Biochemist: The target is a zinc finger CHC2-type domain-containing protein.

Target sequence: MNIEQAKRIKLEKFLNKLGMEPVEANGNCLWYYSPFRKEEVPSFIVDVNNNVWFDQGTDKGGNIIELAKQLYQTDIMPFLLDKIDEIAPAVPPTKFDILSLTGLEETVKFVTIEELKSIKDIAYFTSRNIDIAIADKYCKQISFRFNDRDCQAVAFPNIHGGYELRSNIYSGHMLPLAISIVRMNPNVITSSCCIFTDFIDFLSYKTLLAHGETEILVEKFADTYILNSPSLISKALPNLNAYSHIYCYLNNDKTGRAITETIQGAFADRHVVDASERYADFQNVSTYLQKKSWRKK

Starting minibinder sequence: GNRELSNLLDHPISDEDADEIEDAVPVRIQALIDSSGQPNAKAFFLFIPGGGLRVRTALSGVDEDLADEIDAAVERILARY

Predicted structure:
Amino acid sequence: MNIEQAKRIKLEKFLNKLGMEPVEANGNCLWYYSPFRKEEVPSFIVDVNNNVWFDQGTDKGGNIIELAKQLYQTDIMPFLLDKIDEIAPAVPPTKFDILSLTGLEETVKFVTIEELKSIKDIAYFTSRNIDIAIADKYCKQISFRFNDRDCQAVAFPNIHGGYELRSNIYSGHMLPLAISIVRMNPNVITSSCCIFTDFIDFLSYKTLLAHGETEILVEKFADTYILNSPSLISKALPNLNAYSHIYCYLNNDKTGRAITETIQGAFADRHVVDASERYADFQNVSTYLQKKSWRKK
Amino acid sequence: GNRELSNLLDHPISDEDADEIEDAVPVRIQALIDSSGQPNAKAFFLFIPGGGLRVRTALSGVDEDLADEIDAAVERILARY
Repeated sequence: MNIEQAKRIKLEKFLNKLGMEPVEANGNCLWYYSPFRKEEVPSFIVDVNNNVWFDQGTDKGGNIIELAKQLYQTDIMPFLLDKIDEIAPAVPPTKFDILSLTGLEETVKFVTIEELKSIKDIAYFTSRNIDIAIADKYCKQISFRFNDRDCQAVAFPNIHGGYELRSNIYSGHMLPLAISIVRMNPNVITSSCCIFTDFIDFLSYKTLLAHGETEILVEKFADTYILNSPSLISKALPNLNAYSHIYCYLNNDKTGRAITETIQGAFADRHVVDASERYADFQNVSTYLQKKSWRKK
Repeated sequence: GNRELSNLLDHPISDEDADEIEDAVPVRIQALIDSSGQPNAKAFFLFIPGGGLRVRTALSGVDEDLADEIDAAVERILARY
């Protein structure tokens, strides 16, 4: 869930999920007993048209984000967004996969999304020194047919129900095009995020972390943002407002440096780290992992 | 309707140029779909290297005009290289 999705949640719905009902309705305003204290007269007001609240007892008000800040007594945005999502989940793209999409089946026949099990998909990761248990945790395999050819790829989901596709032969996309987000455990509060170009870099980073390689490690407890396309930086920037620490694991090329500079400029008042210096001799995290000499006992 | 496209750049290109194409194509096609008012439009792309770059596109839920516009947009992107 991002900030814009949270703001679209009606306060009445959110309060209902918390077990609260309005005591009185007067025009566009719903009156509640305050969620912050025990009282005998309702003093908490929801303006349904503007989707804002006001508490006469505290003289505080705002949108759903401000309500969550008061309920949980914190300003940590990833934590607040996770709590809002637990109480009143944003409607994600439905759980139906591409097999439920009429028309794609006629064009791309026999499409199946399933757990990683193919020898080709396993070899894709092992040839890149990516830990299979990590890949299995985050990736699916997709099998499909273009008219006269059986095709197979590893697939990584984005936030809008599309997929990033990779094989040894090709790369691809299943639209819609969007960023990917991997959040820390919902019970862990984090003010830090890491940003990657693609999911191969993300899996490479997780492999290095799991194998005790600390040279590129900056923060153990961070949310993850994966751009999937350099052009999606503008879609990622609003989400990064939630973090005090931003770690850029981008490419050591013209495009990667431009994206890092964009983030540094947008968040000059934050702790923004260009982590690409930690693999300066390599284009990206995945080439660092592939070409790094494994210590052997 | 449904349509399958194949667009070919038949000369060698740098890895950087291939990355630019692989970024520009999905972005442009998504924009065309979004502006078309065809809410059931779906697209699937493969980028196949070898002596250049082949772009294979599977479309569903698009009319012939949108499919032609997408085909032309991919050709214009490839023509820059």

All structures and binding outcomes here are computed, and none has been checked by experiment.

What does Phe45Tyr do in the binder's second strand?

Structural biologist: It is predicted to bind far worse. Phe45 pairs its backbone with target His173 and rests against target Leu175, but with tyrosine the binder cannot be placed reliably. The added hydroxyl may be unwelcome in nonpolar surroundings. The starting design remains the current lead.

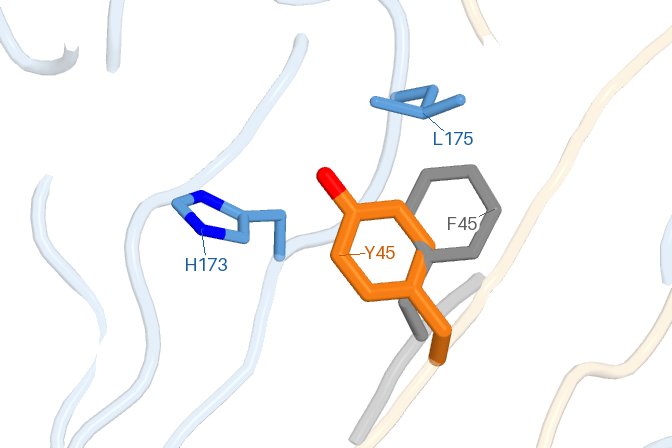
Phe45Tyr beside target His173 and Leu175, with the old side chain gray, the new one orange and target residues blue. Dashes in these pictures mark polar contacts in a single prediction; only those that persist from model to model count as bonds in the text.

Biochemist: And Asn2Asp, in the first strand?

Structural biologist: Predicted binding is about the same, so Asn2 stays. Asparagine only grazes target Thr107, whereas aspartate settles against it. Meanwhile, binder Phe44 loses contact with target Val108.

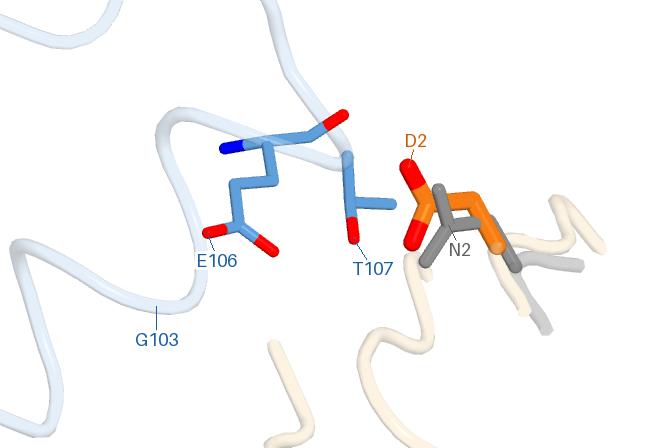
Asn2Asp with target Gly103, Glu106 and Thr107.

Biochemist: How about Phe47Trp, in the second strand?

Structural biologist: That design is predicted to bind worse and is dropped. The backbone hydrogen bond to target Ser171 survives, and the larger ring adds contact with Ser171 and His173. However, binder Glu22 loses its hydrogen bond to Ser171, and binder Phe44 leaves target Val108. The extra bulk may disturb its neighbors.

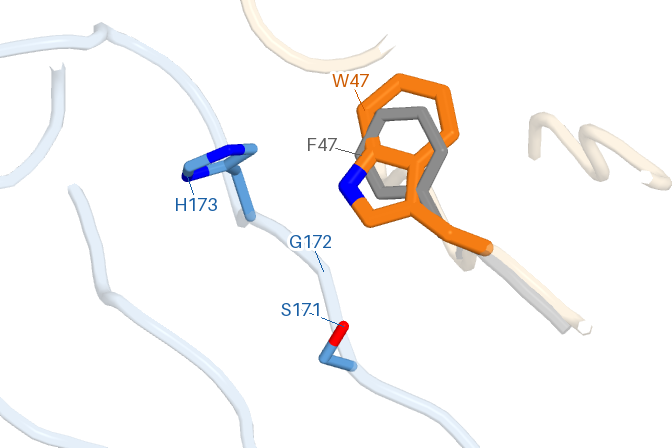
Phe47Trp with target Ser171, Gly172 and His173.

Biochemist: What comes of Lys42Gln, in the same strand?

Structural biologist: It is predicted to bind better and becomes the current lead. Neither residue touches the target consistently here, and binder Gln30 loses contact with target Leu175. The substitution removes a positive charge, but the contacts do not explain the gain.

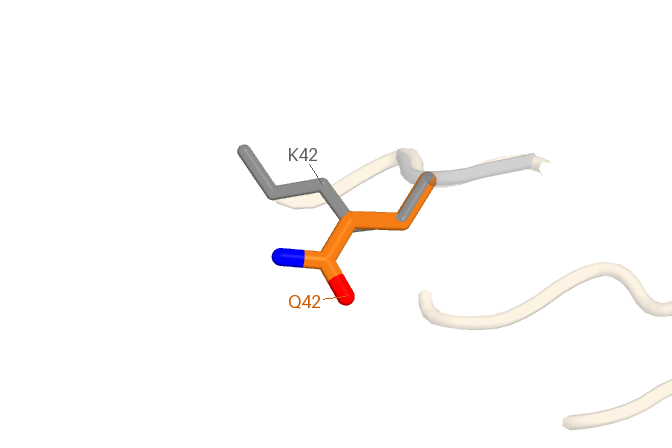
Lys42Gln in superimposed binders, with no target residue near enough to draw.

Biochemist: What about Arg54Ser, in the third strand?

Structural biologist: The prediction hardly changes, and Arg54 is retained. Neither the long, charged side chain nor the small, polar one has a lasting contact with the target.

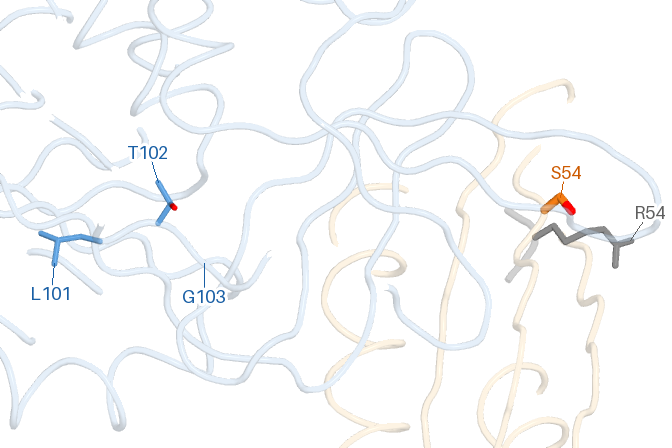
Arg54Ser with target Leu101, Thr102 and Gly103.

Biochemist: And Gly50Pro, in a loop?

Structural biologist: It is predicted to bind about as well as the current lead, which stands. Neither flexible glycine nor rigid proline engages the target steadily. Elsewhere, binder Glu4 meets target Phe146, while binder Ala58 parts from target Val108.

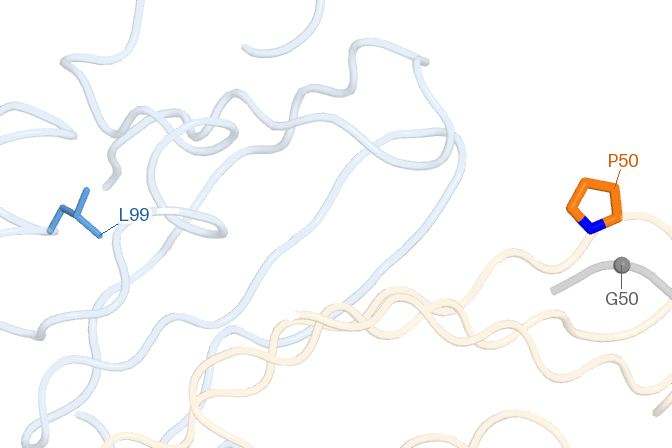
Gly50Pro with target Leu99.

Biochemist: How does Arg56His fare, in the third strand?

Structural biologist: Predicted binding is similar, so arginine stays. Both residues lie against target Phe146. Histidine's ring may offer a flat surface much as arginine's guanidinium group does.

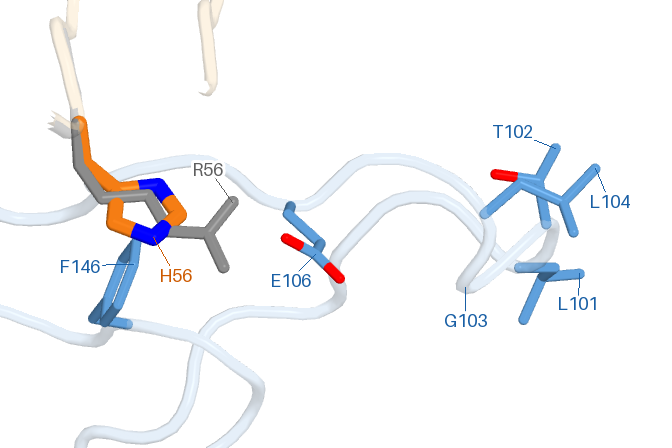
Arg56His with target Leu104, Glu106, Phe146 and nearby residues.

Biochemist: What happens with Gln30Val, in the first helix?

Structural biologist: This design is predicted to bind far worse and is set aside. Gln30 touches target Pro176 and hydrogen-bonds to the backbone of target Leu177, while valine yields no dependable pose. It is shorter, lacks a polar group and suits helices less well, any of which could contribute.

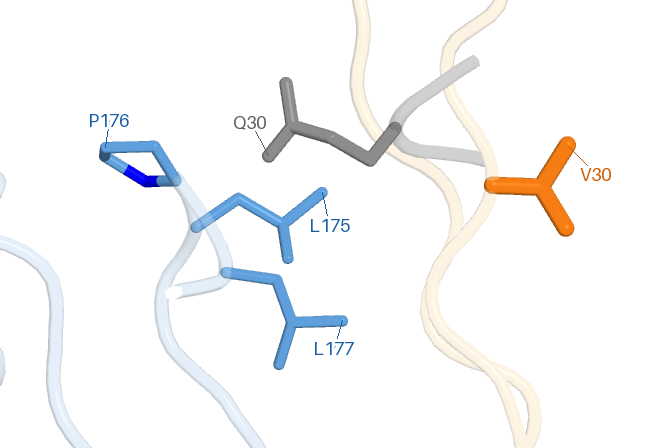
Gln30Val superimposed beside target Leu175, Pro176 and Leu177.

Biochemist: And Gln30Met?

Structural biologist: It is predicted to bind worse, so glutamine remains. Methionine reaches target Pro176 and Leu177 but gives up the hydrogen bond. Binder Phe45 also loses its packing against target His173, although binder Glu4 gains contacts with target Phe146 and Asn147, and binder Phe44 with target Val111. Together, the substitutions at position 30 suggest that both reach and a polar tip matter.

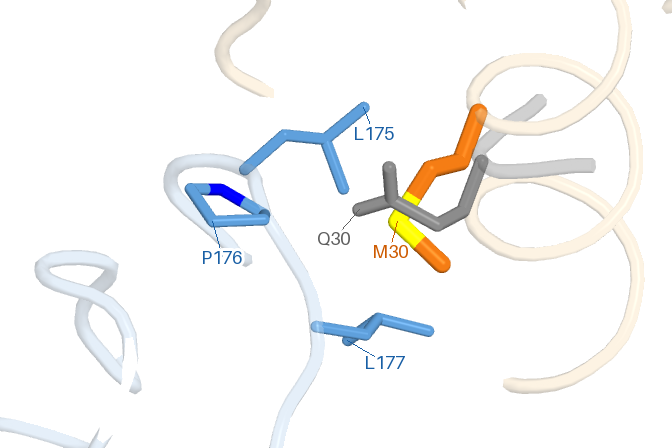
Gln30Met with target Leu175, Pro176 and Leu177.

Biochemist: What does Glu4Ile do, in the first strand?

Structural biologist: It leaves predicted binding essentially unchanged and is not carried forward. Either side chain leans on target Thr107, so that contact seems not to need a charge.

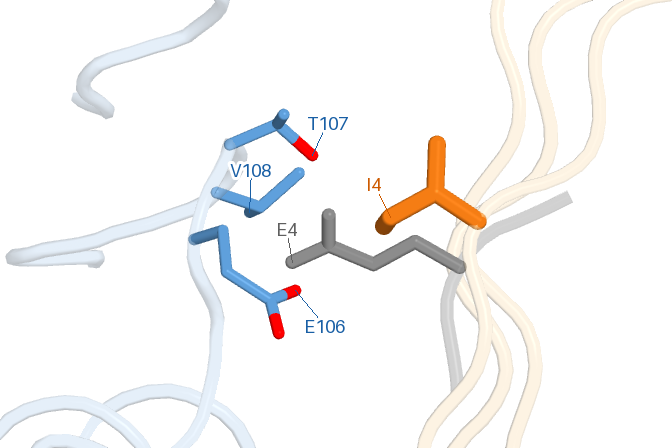
Glu4Ile with target Glu106, Thr107 and Val108.

Biochemist: How about Phe44Leu, in the second strand?

Structural biologist: This one is predicted to bind better and takes over as the current lead, keeping Gln42. Phenylalanine contacts target Val108, Ile142, Phe144, Leu165 and Met174, whereas leucine sits against Phe144, Phe146 and Leu165. The pose shifts: binder Glu4 meets target Phe146 and hydrogen-bonds to the backbone of target Asn147, while binder Ala58 leaves Val108. A smaller hydrophobic residue may let the binder settle more comfortably onto this nonpolar patch.

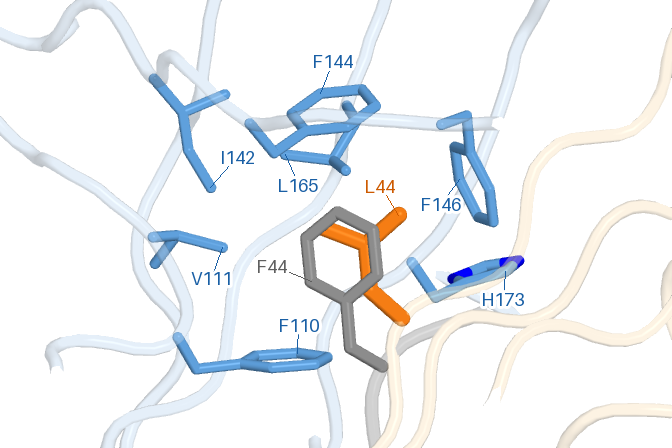
Phe44Leu with target residues including Ile142, Phe144, Phe146 and Leu165.

Biochemist: And its neighbor, Ala43Phe?

Structural biologist: The design is predicted to bind worse, so alanine is kept. Both residues touch target Leu175 and pair with its backbone. Binder Leu44 gains contact with target Met174, but binder Arg56 comes close to target Arg149. Repulsion between those positive charges may contribute, and the large ring finds no new partner.

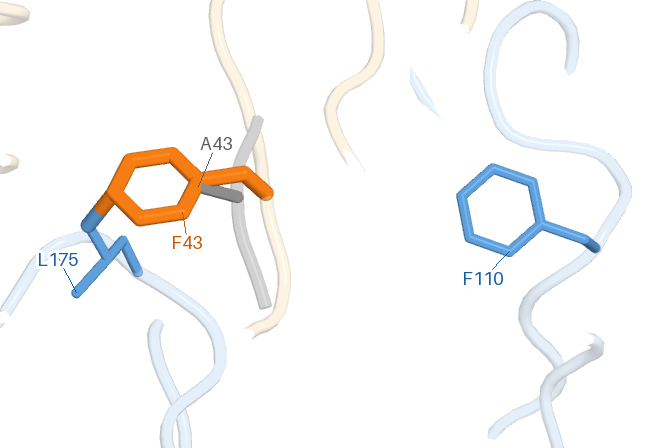
Ala43Phe with target Phe110 and Leu175.

Biochemist: What about Leu59Gly, in the third strand?

Structural biologist: It is predicted to bind far worse, and the current lead stands. Leucine only brushes target Phe110, and glycine has no steady contact. The pose moves, separating binder Glu4 from target Phe146 and Asn147. Binder Leu44 trades Phe146 for target Val108, and binder Gln30 gains packing against target Leu177. Glycine may loosen the strand, so leucine could matter mainly to the binder's own fold.

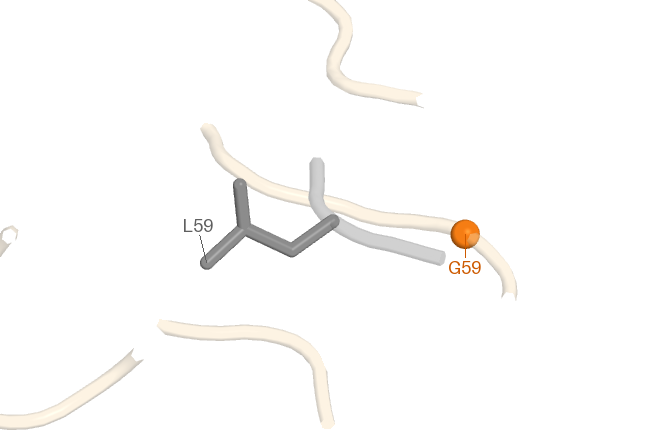
Leu59Gly in superimposed binders, with no target residue near enough to draw.

Biochemist: How does Leu46Ile fare, in the second strand?

Structural biologist: It is predicted to bind better, and joins Gln42 and Leu44 in the current lead. Both isomers nestle against target Phe144, Phe146 and Tyr170, and binder Leu44 now also reaches target Met174. Isoleucine branches close to the backbone, which favors strands and may steady this segment against the aromatic patch.

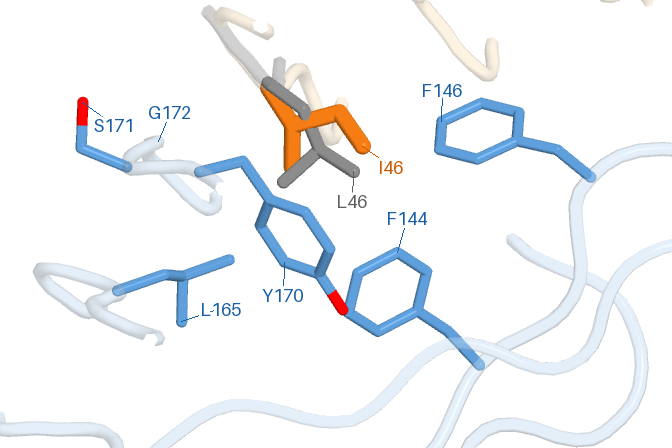
Leu46Ile with target residues including Phe144, Phe146 and Tyr170.

Biochemist: And Phe47Val, beside it?

Structural biologist: Predicted binding stays level, so Phe47 remains. The backbone bond to target Ser171 persists. Binder Glu22 gains a hydrogen bond to that serine, and binder Gln42 and Leu44 meet target Phe110. In exchange, binder Gln30 loses its bond to target Leu177, and binder Phe45 leaves target Leu175. Position 47 apparently does not need a ring.

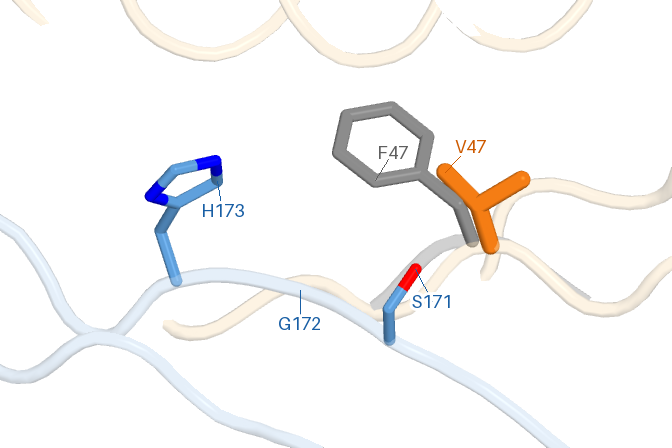
Phe47Val with target Ser171, Gly172 and His173.

Biochemist: What does Phe45Tyr do on the current lead?

Structural biologist: Here too it is predicted to bind far worse and is dropped. Like phenylalanine, tyrosine pairs with the backbone of target His173 and touches His173 and Leu175, so the contacts do not explain the loss. A cost of burying the hydroxyl would fit both tyrosine designs.

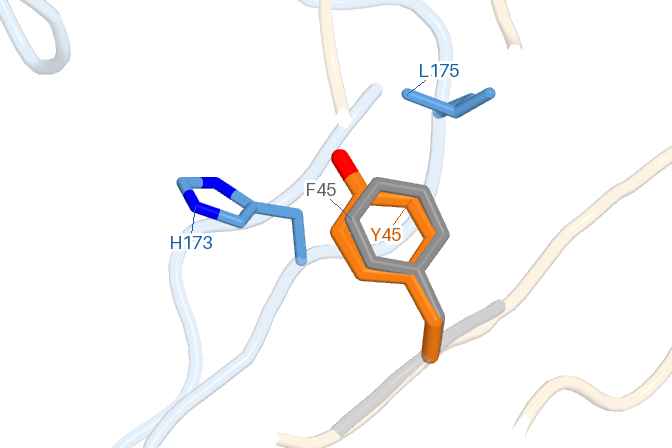
Phe45Tyr with target His173 and Leu175.

Biochemist: And Arg56Asn, in the third strand?

Structural biologist: It is predicted to bind far worse, so Arg56 stays. Asparagine still touches target Phe146, and binder Glu22 gains a hydrogen bond to target Ser171. However, binder Leu44, Phe45 and Ile46 lose their packing against target Leu165, His173 and Phe146, respectively. Since histidine is tolerated in an earlier design, a broad, flat side chain may matter more than charge.

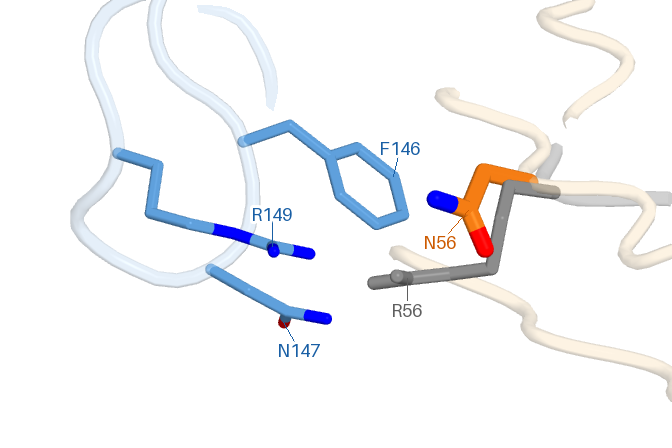
Arg56Asn with target Phe146, Asn147 and Arg149.

Biochemist: Which design ranks highest overall?

Structural biologist: Lys42Gln/Phe44Leu/Leu46Ile, which is predicted to bind far better than the start and has a confidently modelled interface.

Its sequence: GNRELSNLLDHPISDEDADEIEDAVPVRIQALIDSSGQPNAQALFIFIPGGGLRVRTALSGVDEDLADEIDAAVERILARY

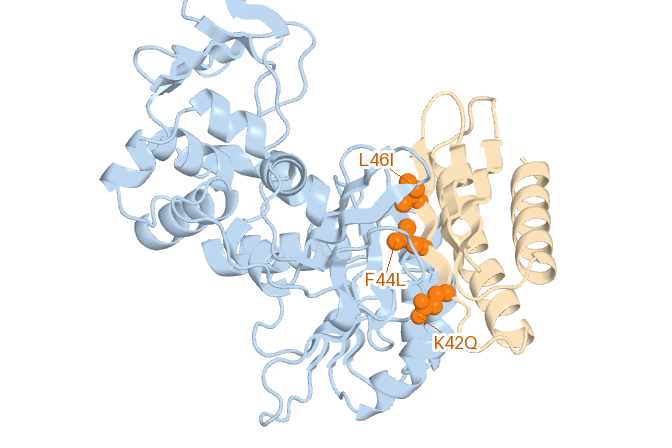
The final complex, with the target pale blue, the binder pale orange and the Lys42Gln/Phe44Leu/Leu46Ile side chains as orange spheres.

Biochemist: What does this target want from a binder?

Structural biologist: The predictions favor a strand whose residues 43, 45 and 47 pair with the backbone of target Leu175, His173 and Ser171. They prefer small alanine at 43 and phenylalanine at 45, while 47 accepts phenylalanine or valine. Between these, aliphatic Leu44 and Ile46 suit the hydrophobic patch around target Phe144 and Phe146, with arginine or histidine at binder position 56 alongside.

From the binder's helix, long, polar Gln30 reaches the backbone of target Leu177, and Asp23, which is never varied, hydrogen-bonds to target Ser229. Glutamine is favored over lysine at binder position 42 and touches target Thr107 in the final model, though the reason for its advantage is unclear.

On the binder, the predictions argue against tyrosine at 45, phenylalanine at 43, tryptophan at 47, valine or methionine at 30, asparagine at 56 and glycine at 59.